Antibody Fv designs against the mRNA interferase MqsR

The starting design is an antibody Fv whose heavy chain (HC) and light chain (LC) sit around a loop and adjoining strand of the target, the mRNA interferase MqsR from Enterobacterales.

Target sequence: MEKRTPHTRLSILKNMARNGLVSITNTALISASQIGFRSKQDLLEVVMALNTSDFYKSMTAHHDHTIWHEVYRPIYRGQPLYIKFIVSGNLLIVSFKEL

Starting design: VH: QVQLVQSGAEVKKPGSSVKVSCKASGGSFSKHFIGWVRQAPGQGLEWVGSVLPLFDKANYARKFQGRVTITADKSSNIAYMELTSLRFEDTAVYYCARFKSTPSPSLRGALHLYMDVWGQGTTVTVSS VL: QSALTQPPSASGSPGQSVTISCTGTYNDVGYYKDFSWYQQHAGKVPKLMIFEDSKRPSGVPDRFSGSKSGNTASLTVSGLQAEDEADYYCSSLNYKTNKFVFGGGTKLTVL

Predicted complex (target, then binder):
Amino acid sequence: MEKRTPHTRLSILKNMARNGLVSITNTALISASQIGFRSKQDLLEVVMALNTSDFYKSMTAHHDHTIWHEVYRPIYRGQPLYIKFIVSGNLLIVSFKEL
Amino acid sequence: QVQLVQSGAEVKKPGSSVKVSCKASGGSFSKHFIGWVRQAPGQGLEWVGSVLPLFDKANYARKFQGRVTITADKSSNIAYMELTSLRFEDTAVYYCARFKSTPSPSLRGALHLYMDVWGQGTTVTVSS
Amino acid sequence: QSALTQPPSASGSPGQSVTISCTGTYNDVGYYKDFSWYQQHAGKVPKLMIFEDSKRPSGVPDRFSGSKSGNTASLTVSGLQAEDEADYYCSSLNYKTNKFVFGGGTKLTVL
């Protein structure tokens, strides 16, 4: 299932980030470090800079339609990024890469 | 090497619209910002806006916000700039240019963007 | 009015050096950090001369050099030659708004 509207409002994602309810996968950390982001705090600053216009799509996981992925495509300091979240009580950053 | 070829000169009346095309050949286009820069007679270079075709996302100079639309067709390697509600002061040469990017030497997580390939320019004349 | 201020003109005699400045406005100083420079001869398309403040593309003579101090970028043309007579534009991306900007341009005259 896929939709062009957020499943979770950006303000809620930002509140989770502000309150430290954020985890980052090893894959997201590795790809972020390759493009100049050295810490969890660097990634959180990007999250806090997101606009609603950066939203690309929401989609359910292939094997579990109760799990929603949220995709954002911001341009951060001239850098086009692809950022994917899972929201399930906390915010999980599963992709953070250039594109 | 990449070359940018623009559509031909246009003569338009005030209040009308113009759509200029920019075709890339000899290289990748979809992952590069494509910018539009104009130059009125005897004047300097003025950035109009840019598009990132891969994201289908454009950004415009504040001066043109609401009158300009910049788009790209990735399948044909063509970018477009459409300017509406034309005025006499919109008379200019309109260039497209491809941005190149490098990691910023000054700011972590930033890209330095600069225009490495320019089209030949399209003269748009607004006259009654 | 551009966010990047250049002197409208500069001049020098053959063999001398000329420096053209490019300064960010007070309101944008913290966001313009990386500069490029473009040369435009009359009737011609612009040409990239400097990127990353100080690097030259292949084919640009080493008598063209760039530097930056604070929010001011500088282009220096040494060993001035007649063919250097052109308009010169600085440019930068605002890292907050992602908006690109050119300076107002400097007409360089070789005396």

Numbering is sequential along each chain, not by an antibody scheme. HC CDR-H1 and CDR-H2 cover target Ile75 and Pro80, with CDR-H2 extending to Leu99, while HC CDR-H3 and LC CDR-L3 flank target Arg77 and Gly78. Every structure and outcome here comes from computation, and none has been measured.

Design 1. HC Phe55 goes to Trp, HC Arg108 to Pro and HC Leu111 to Phe. Phe55 touches target Arg73, Pro80 and Leu99; Arg108 pairs with target Asp42 but lies near like-charged Arg38; Leu111 meets target Gly78 and Gln79. Predicted binding is stronger, making this the best design so far. Trp55 additionally reaches target Leu81, Phe111 reaches Glu98, and Pro108 rests against Asp42. Broader packing and relief of charge repulsion may outweigh the lost salt bridge, though no substitution is isolated.

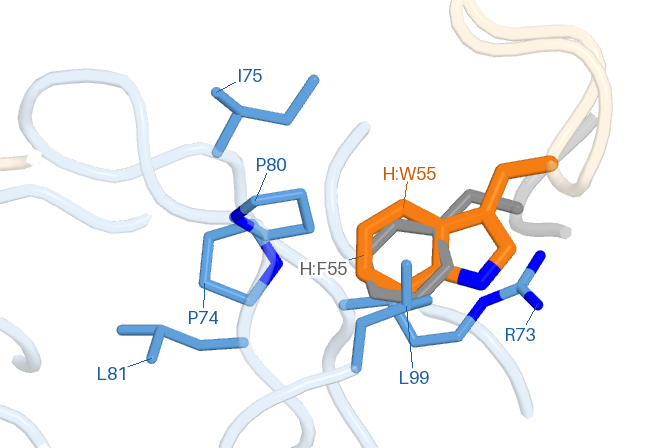
HC Phe55 (old side chain, gray) to Trp (new, orange), with target Arg73, Pro80, Leu81 and Leu99 (blue). Dashes in these pictures mark polar contacts in a single prediction; a bond that most other predictions lack is treated as absent in the text.

Design 2. HC Leu113 goes to Arg, LC Lys33 to Tyr and LC Leu93 to Phe. Both leucines graze target Gly78, and Lys33 makes no lasting contact. Computed binding goes down. Phe93 settles against Gly78, while Arg113 still only grazes it and Tyr33 stays clear. These contacts do not explain the decline.

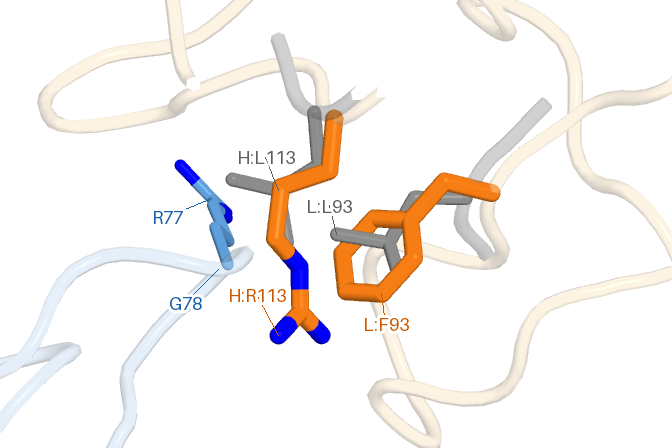
LC Leu93 to Phe and HC Leu113 to Arg, with target Arg77 and Gly78.

Design 3. HC Lys31 goes to Trp, HC Ala110 to Asp and LC Asn98 to Asp. Lys31 touches target Leu99, Ala110 touches Arg77, and Asn98 hydrogen-bonds to the target backbone at Ile75 and Gly78. The set is predicted to be severely damaging, and no reliable pose emerges. Aspartate cannot donate hydrogen bonds as asparagine does, which may contribute.

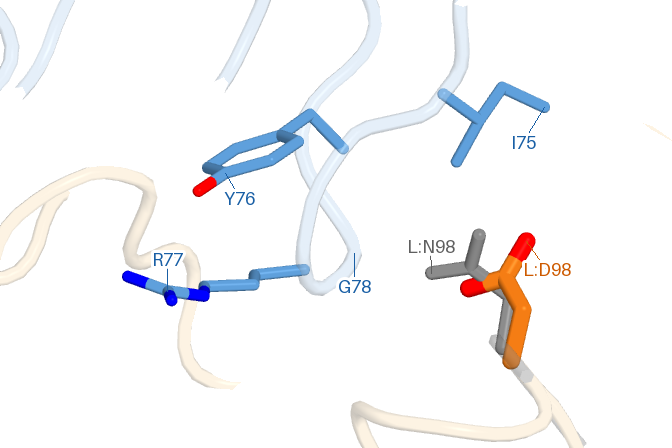
LC Asn98 to Asp, overlaid on the earlier pose, with target Ile75 to Gly78.

Design 4. HC Trp55 goes to Asn, HC Leu107 to Asp and LC Asn98 to Tyr. Trp55 covers the target's Pro80 patch, Leu107 leans on Arg77, and Asn98 bonds to the loop backbone. Predicted binding is far weaker, with the placement uncertain. Losing nonpolar packing along with the asparagine's bonds is a plausible cause.

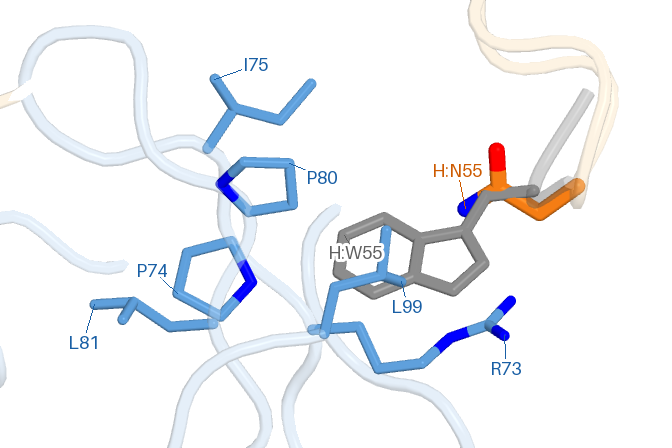
HC Trp55 to Asn, overlaid on the earlier pose, with target Arg73, Pro80, Leu81 and Leu99.

Design 5. HC Leu52 goes to Pro, HC Pro108 to Leu and LC Tyr95 to Trp. The old residues touch target Pro80, Asp42 and Arg77, respectively. The modelled interface deteriorates sharply, leaving no dependable arrangement. Moving prolines into and out of the binding loops may reshape them.

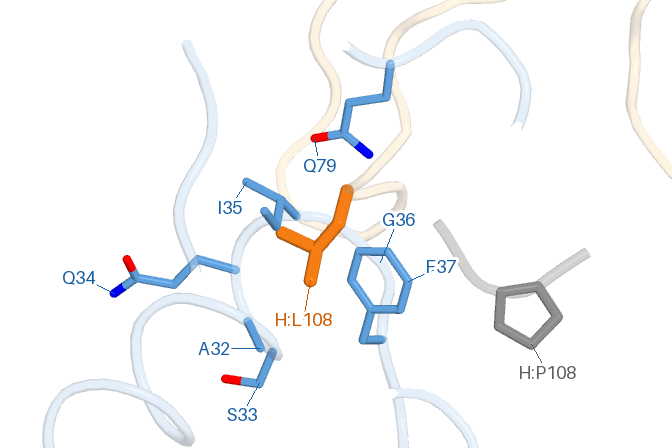
HC Pro108 to Leu, overlaid on the earlier pose, with target Ile35, Gly36, Phe37 and Gln79.

Design 6. HC Leu54 goes to Tyr, HC Pro105 to Thr and HC Gly109 to His. Leu54 touches target Leu99, Pro105 has no steady partner, and Gly109's backbone bonds to target Gly36 and Gln79. Predicted binding is weaker. Tyr54 retains Leu99, and His109 bonds to Gly36 and meets target Phe37, Asp42 and Tyr76. However, the Gln79 bond disappears, as does HC Lys57's bond to target Arg73, although HC Trp55 gains one there. The added side chain may shift the fit.

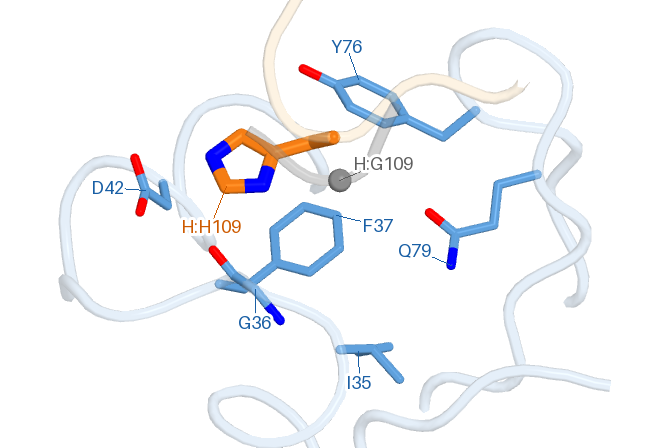
HC Gly109 to His, with target Gly36, Phe37, Asp42, Tyr76 and Gln79.

Design 7. HC Pro108 goes to Gln, HC Gly109 to Glu and LC Leu93 to Ile. The HC pair makes backbone bonds to target Arg77, Gly36 and Gln79, while Leu93 brushes Arg77 and Gly78. Computed binding drops steeply, and the pose is unresolved. The proline and glycine may support a turn that their replacements hold poorly.

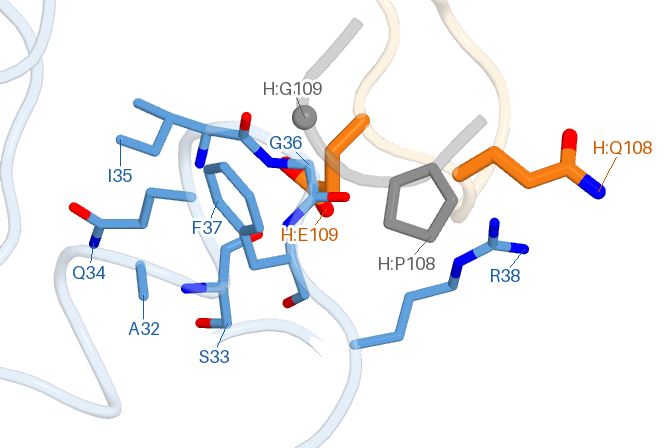
HC Pro108 to Gln and Gly109 to Glu, overlaid on the earlier pose, with target Ile35 to Arg38.

Design 8. HC Lys31 goes to Asp, HC Phe111 to Leu and LC Asn98 to Tyr. Lys31 meets target Leu99, Phe111 meets Gln79 and Glu98, and Asn98 holds the loop backbone. Predicted binding is much weaker, without a trustworthy pose. The starting design accommodates Leu111, so suspicion falls more on the other substitutions.

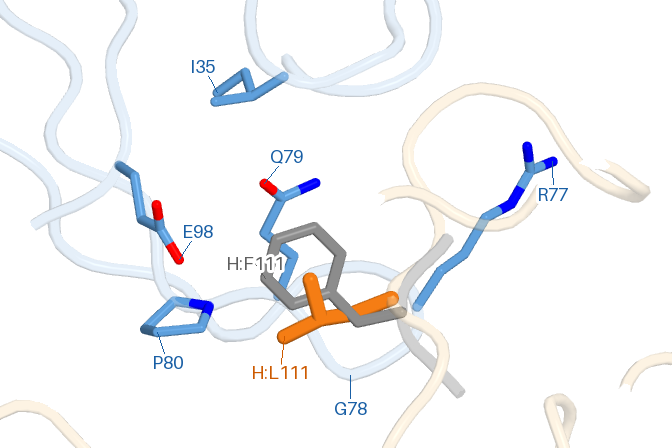
HC Phe111 to Leu, with target Ile35, Arg77, Gln79 and Glu98.

Design 9. HC Lys31 goes to Trp, HC Leu107 to Glu and HC Phe111 to Tyr. Lys31 touches target Leu99, Leu107 touches Arg77, and Phe111 touches Gln79 and Glu98. This is predicted to be very damaging, and the Fv finds no clear position. As in design 4, an acid near target Arg77 brings no rescue, perhaps because nonpolar contact matters more there.

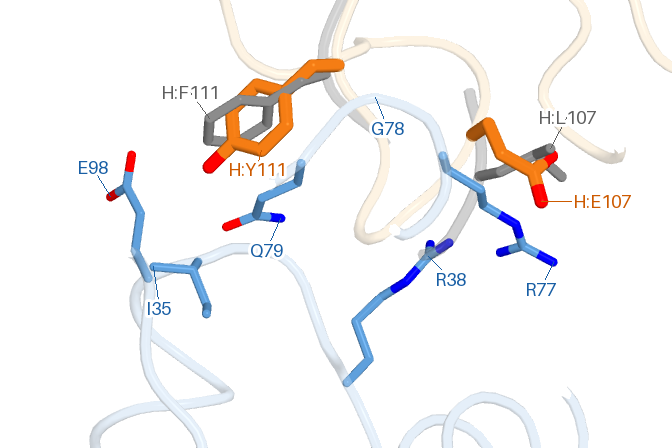
HC Phe111 to Tyr and Leu107 to Glu, overlaid on the earlier pose, with target Arg38, Arg77, Gln79 and Glu98.

Design 10. HC Lys57 goes to Pro, HC Gly109 to Val and LC Asn98 to His. Lys57 forms a salt bridge with target Asp54, and the old residues all hydrogen-bond to the target backbone. Computed binding goes far down, with no convincing pose. Several polar anchors are probably disrupted together.

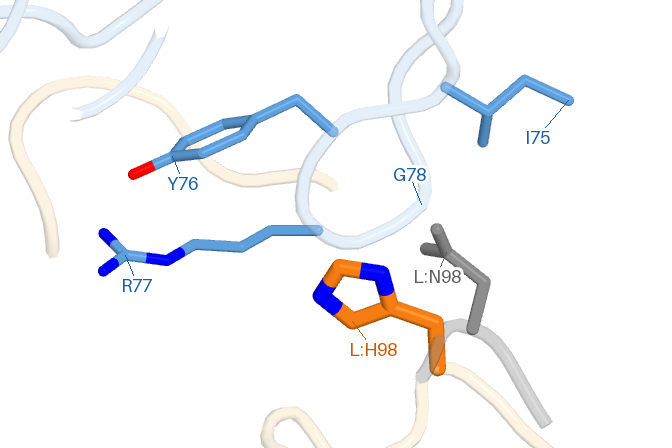
LC Asn98 to His, overlaid on the earlier pose, with target Ile75 to Gly78.

Design 11. HC Trp55 goes to Ile, HC Phe111 to His and HC Leu113 to Asp. The aromatics cover the target strand around Gln79 and Pro80, and Leu113 skims Gly78. The modelled interface deteriorates badly, and its geometry is uncertain. Reduced hydrophobic coverage may be responsible.

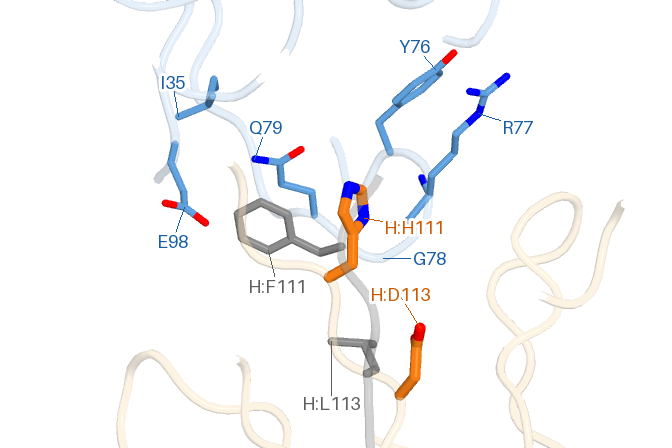
HC Phe111 to His and Leu113 to Asp, with target Gly78, Gln79 and Glu98.

Design 12. HC Ser101 goes to Arg, HC Leu113 to Arg and LC Tyr31 to Asp. Of the old residues, only Leu113 reaches the target, lightly, at Gly78. The combination is predicted to be advantageous and replaces design 1 as the best design so far. Arg101 lies against target Pro80 and forms a salt bridge with Glu98, Arg113 bonds to the Gly78 backbone, and HC Trp55 gains target Ile75. Asp31 makes no steady contact. The new polar links probably help, but Arg113 lacks its bond in design 2, so its value seems to depend on context.

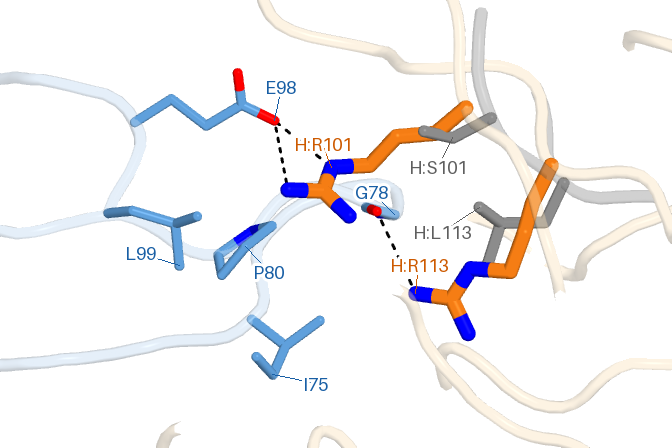
HC Ser101 to Arg and Leu113 to Arg, with target Gly78, Pro80 and Glu98.

Design 13. HC Lys31 goes to Ile, HC Arg101 to Tyr and LC Tyr95 to Arg. Lys31 touches target Leu99, Arg101 pairs with Glu98, and Tyr95 rests on Arg77. Predicted binding falls far below design 12. Each replacement keeps that partner, but the salt bridge vanishes, and HC Leu54, Trp55 and Leu107 lose contacts. Lost charge pairing and a positive charge beside target Arg77 may both contribute.

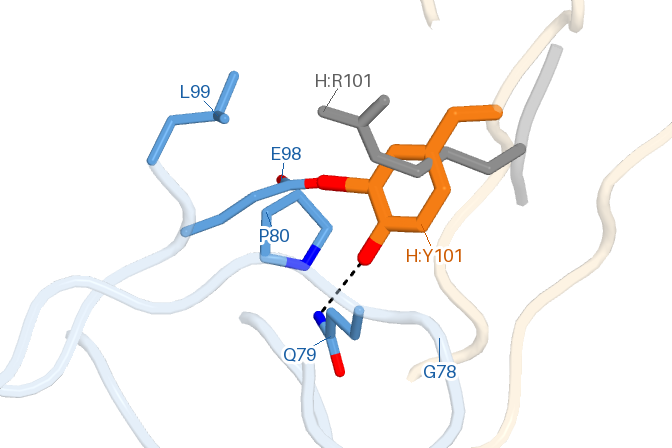
HC Arg101 to Tyr, with target Pro80, Glu98 and Leu99.

Design 14. HC Leu107 goes to Trp, HC Pro108 to Tyr and LC Tyr95 to Asp. All the old residues contact target Arg77. Computed binding goes down heavily. Asp95 still meets Arg77 and HC Arg113 gains a bond to it, but Trp107 disengages, Tyr108 only brushes it, and HC Gly109 loses its backbone bonds. The bulky rings probably displace CDR-H3.

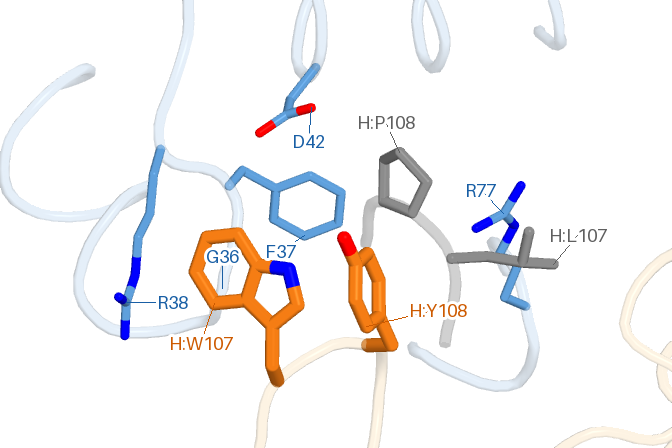
HC Pro108 to Tyr and Leu107 to Trp, with the old binder overlaid on the new pose, beside target Gly36, Asp42 and Arg77.

Design 15. HC Leu52 goes to Phe, HC Gly109 to Ile and HC Phe111 to Tyr. Leu52 touches target Pro80, Gly109 bonds to Gly36 and Gln79, and Phe111 meets Ile35, Gln79 and Glu98 while its backbone bonds to Arg77. The modelled interface deteriorates greatly. Phe52 retains Pro80, but Ile109 detaches and Tyr111 only skims Gln79. New bonds from HC His112 and Arg113 apparently cannot offset a shifted CDR-H3.

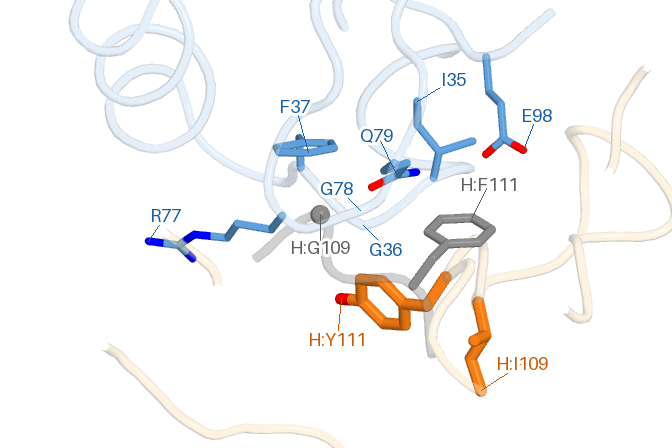
HC Phe111 to Tyr and Gly109 to Ile, with target Ile35, Gly36, Gln79 and Glu98.

Design 12 is the best overall, with a confidently modelled interface and far stronger predicted binding than the start. It carries HC Trp55, Arg101, Pro108, Phe111 and Arg113, and LC Asp31.

Final design: VH: QVQLVQSGAEVKKPGSSVKVSCKASGGSFSKHFIGWVRQAPGQGLEWVGSVLPLWDKANYARKFQGRVTITADKSSNIAYMELTSLRFEDTAVYYCARFKRTPSPSLPGAFHRYMDVWGQGTTVTVSS VL: QSALTQPPSASGSPGQSVTISCTGTYNDVGDYKDFSWYQQHAGKVPKLMIFEDSKRPSGVPDRFSGSKSGNTASLTVSGLQAEDEADYYCSSLNYKTNKFVFGGGTKLTVL

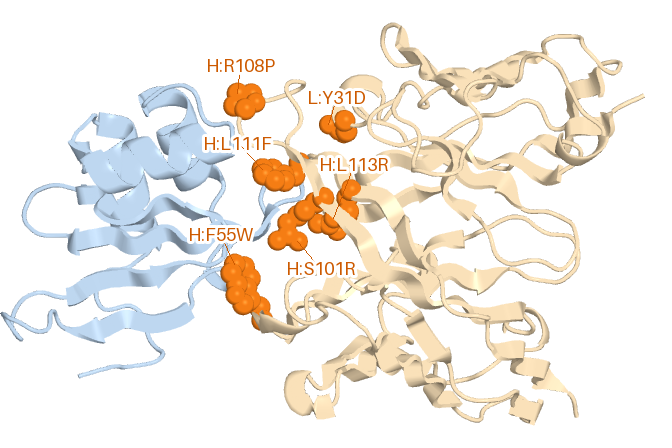
The final complex, with the target pale blue, the binder pale orange and substituted side chains as orange spheres.

The predictions favor hydrophobic cover over target Ile75, Pro80 and Leu99, supplied by HC Phe33, Leu52, Leu54 and Trp55, with HC Phe111 against target Ile35 and Gln79. They favor positive side chains at HC 57 and 101, opposite target Asp54 and Glu98, and hydrogen-bond donors for the target loop's backbone, namely LC Asn98 and HC Arg113. Around target Arg77 they favor the uncharged HC Leu107, HC Ala110 and LC Tyr95, alongside the compact HC Pro108 and Gly109. Because substitutions come in groups, these preferences are inferences. On that basis, avoid replacing LC Asn98 or HC Lys31, adding a side chain at HC 109, crowding the CDR-H3 tip with large rings, or trading the packing around target Arg77 for charge.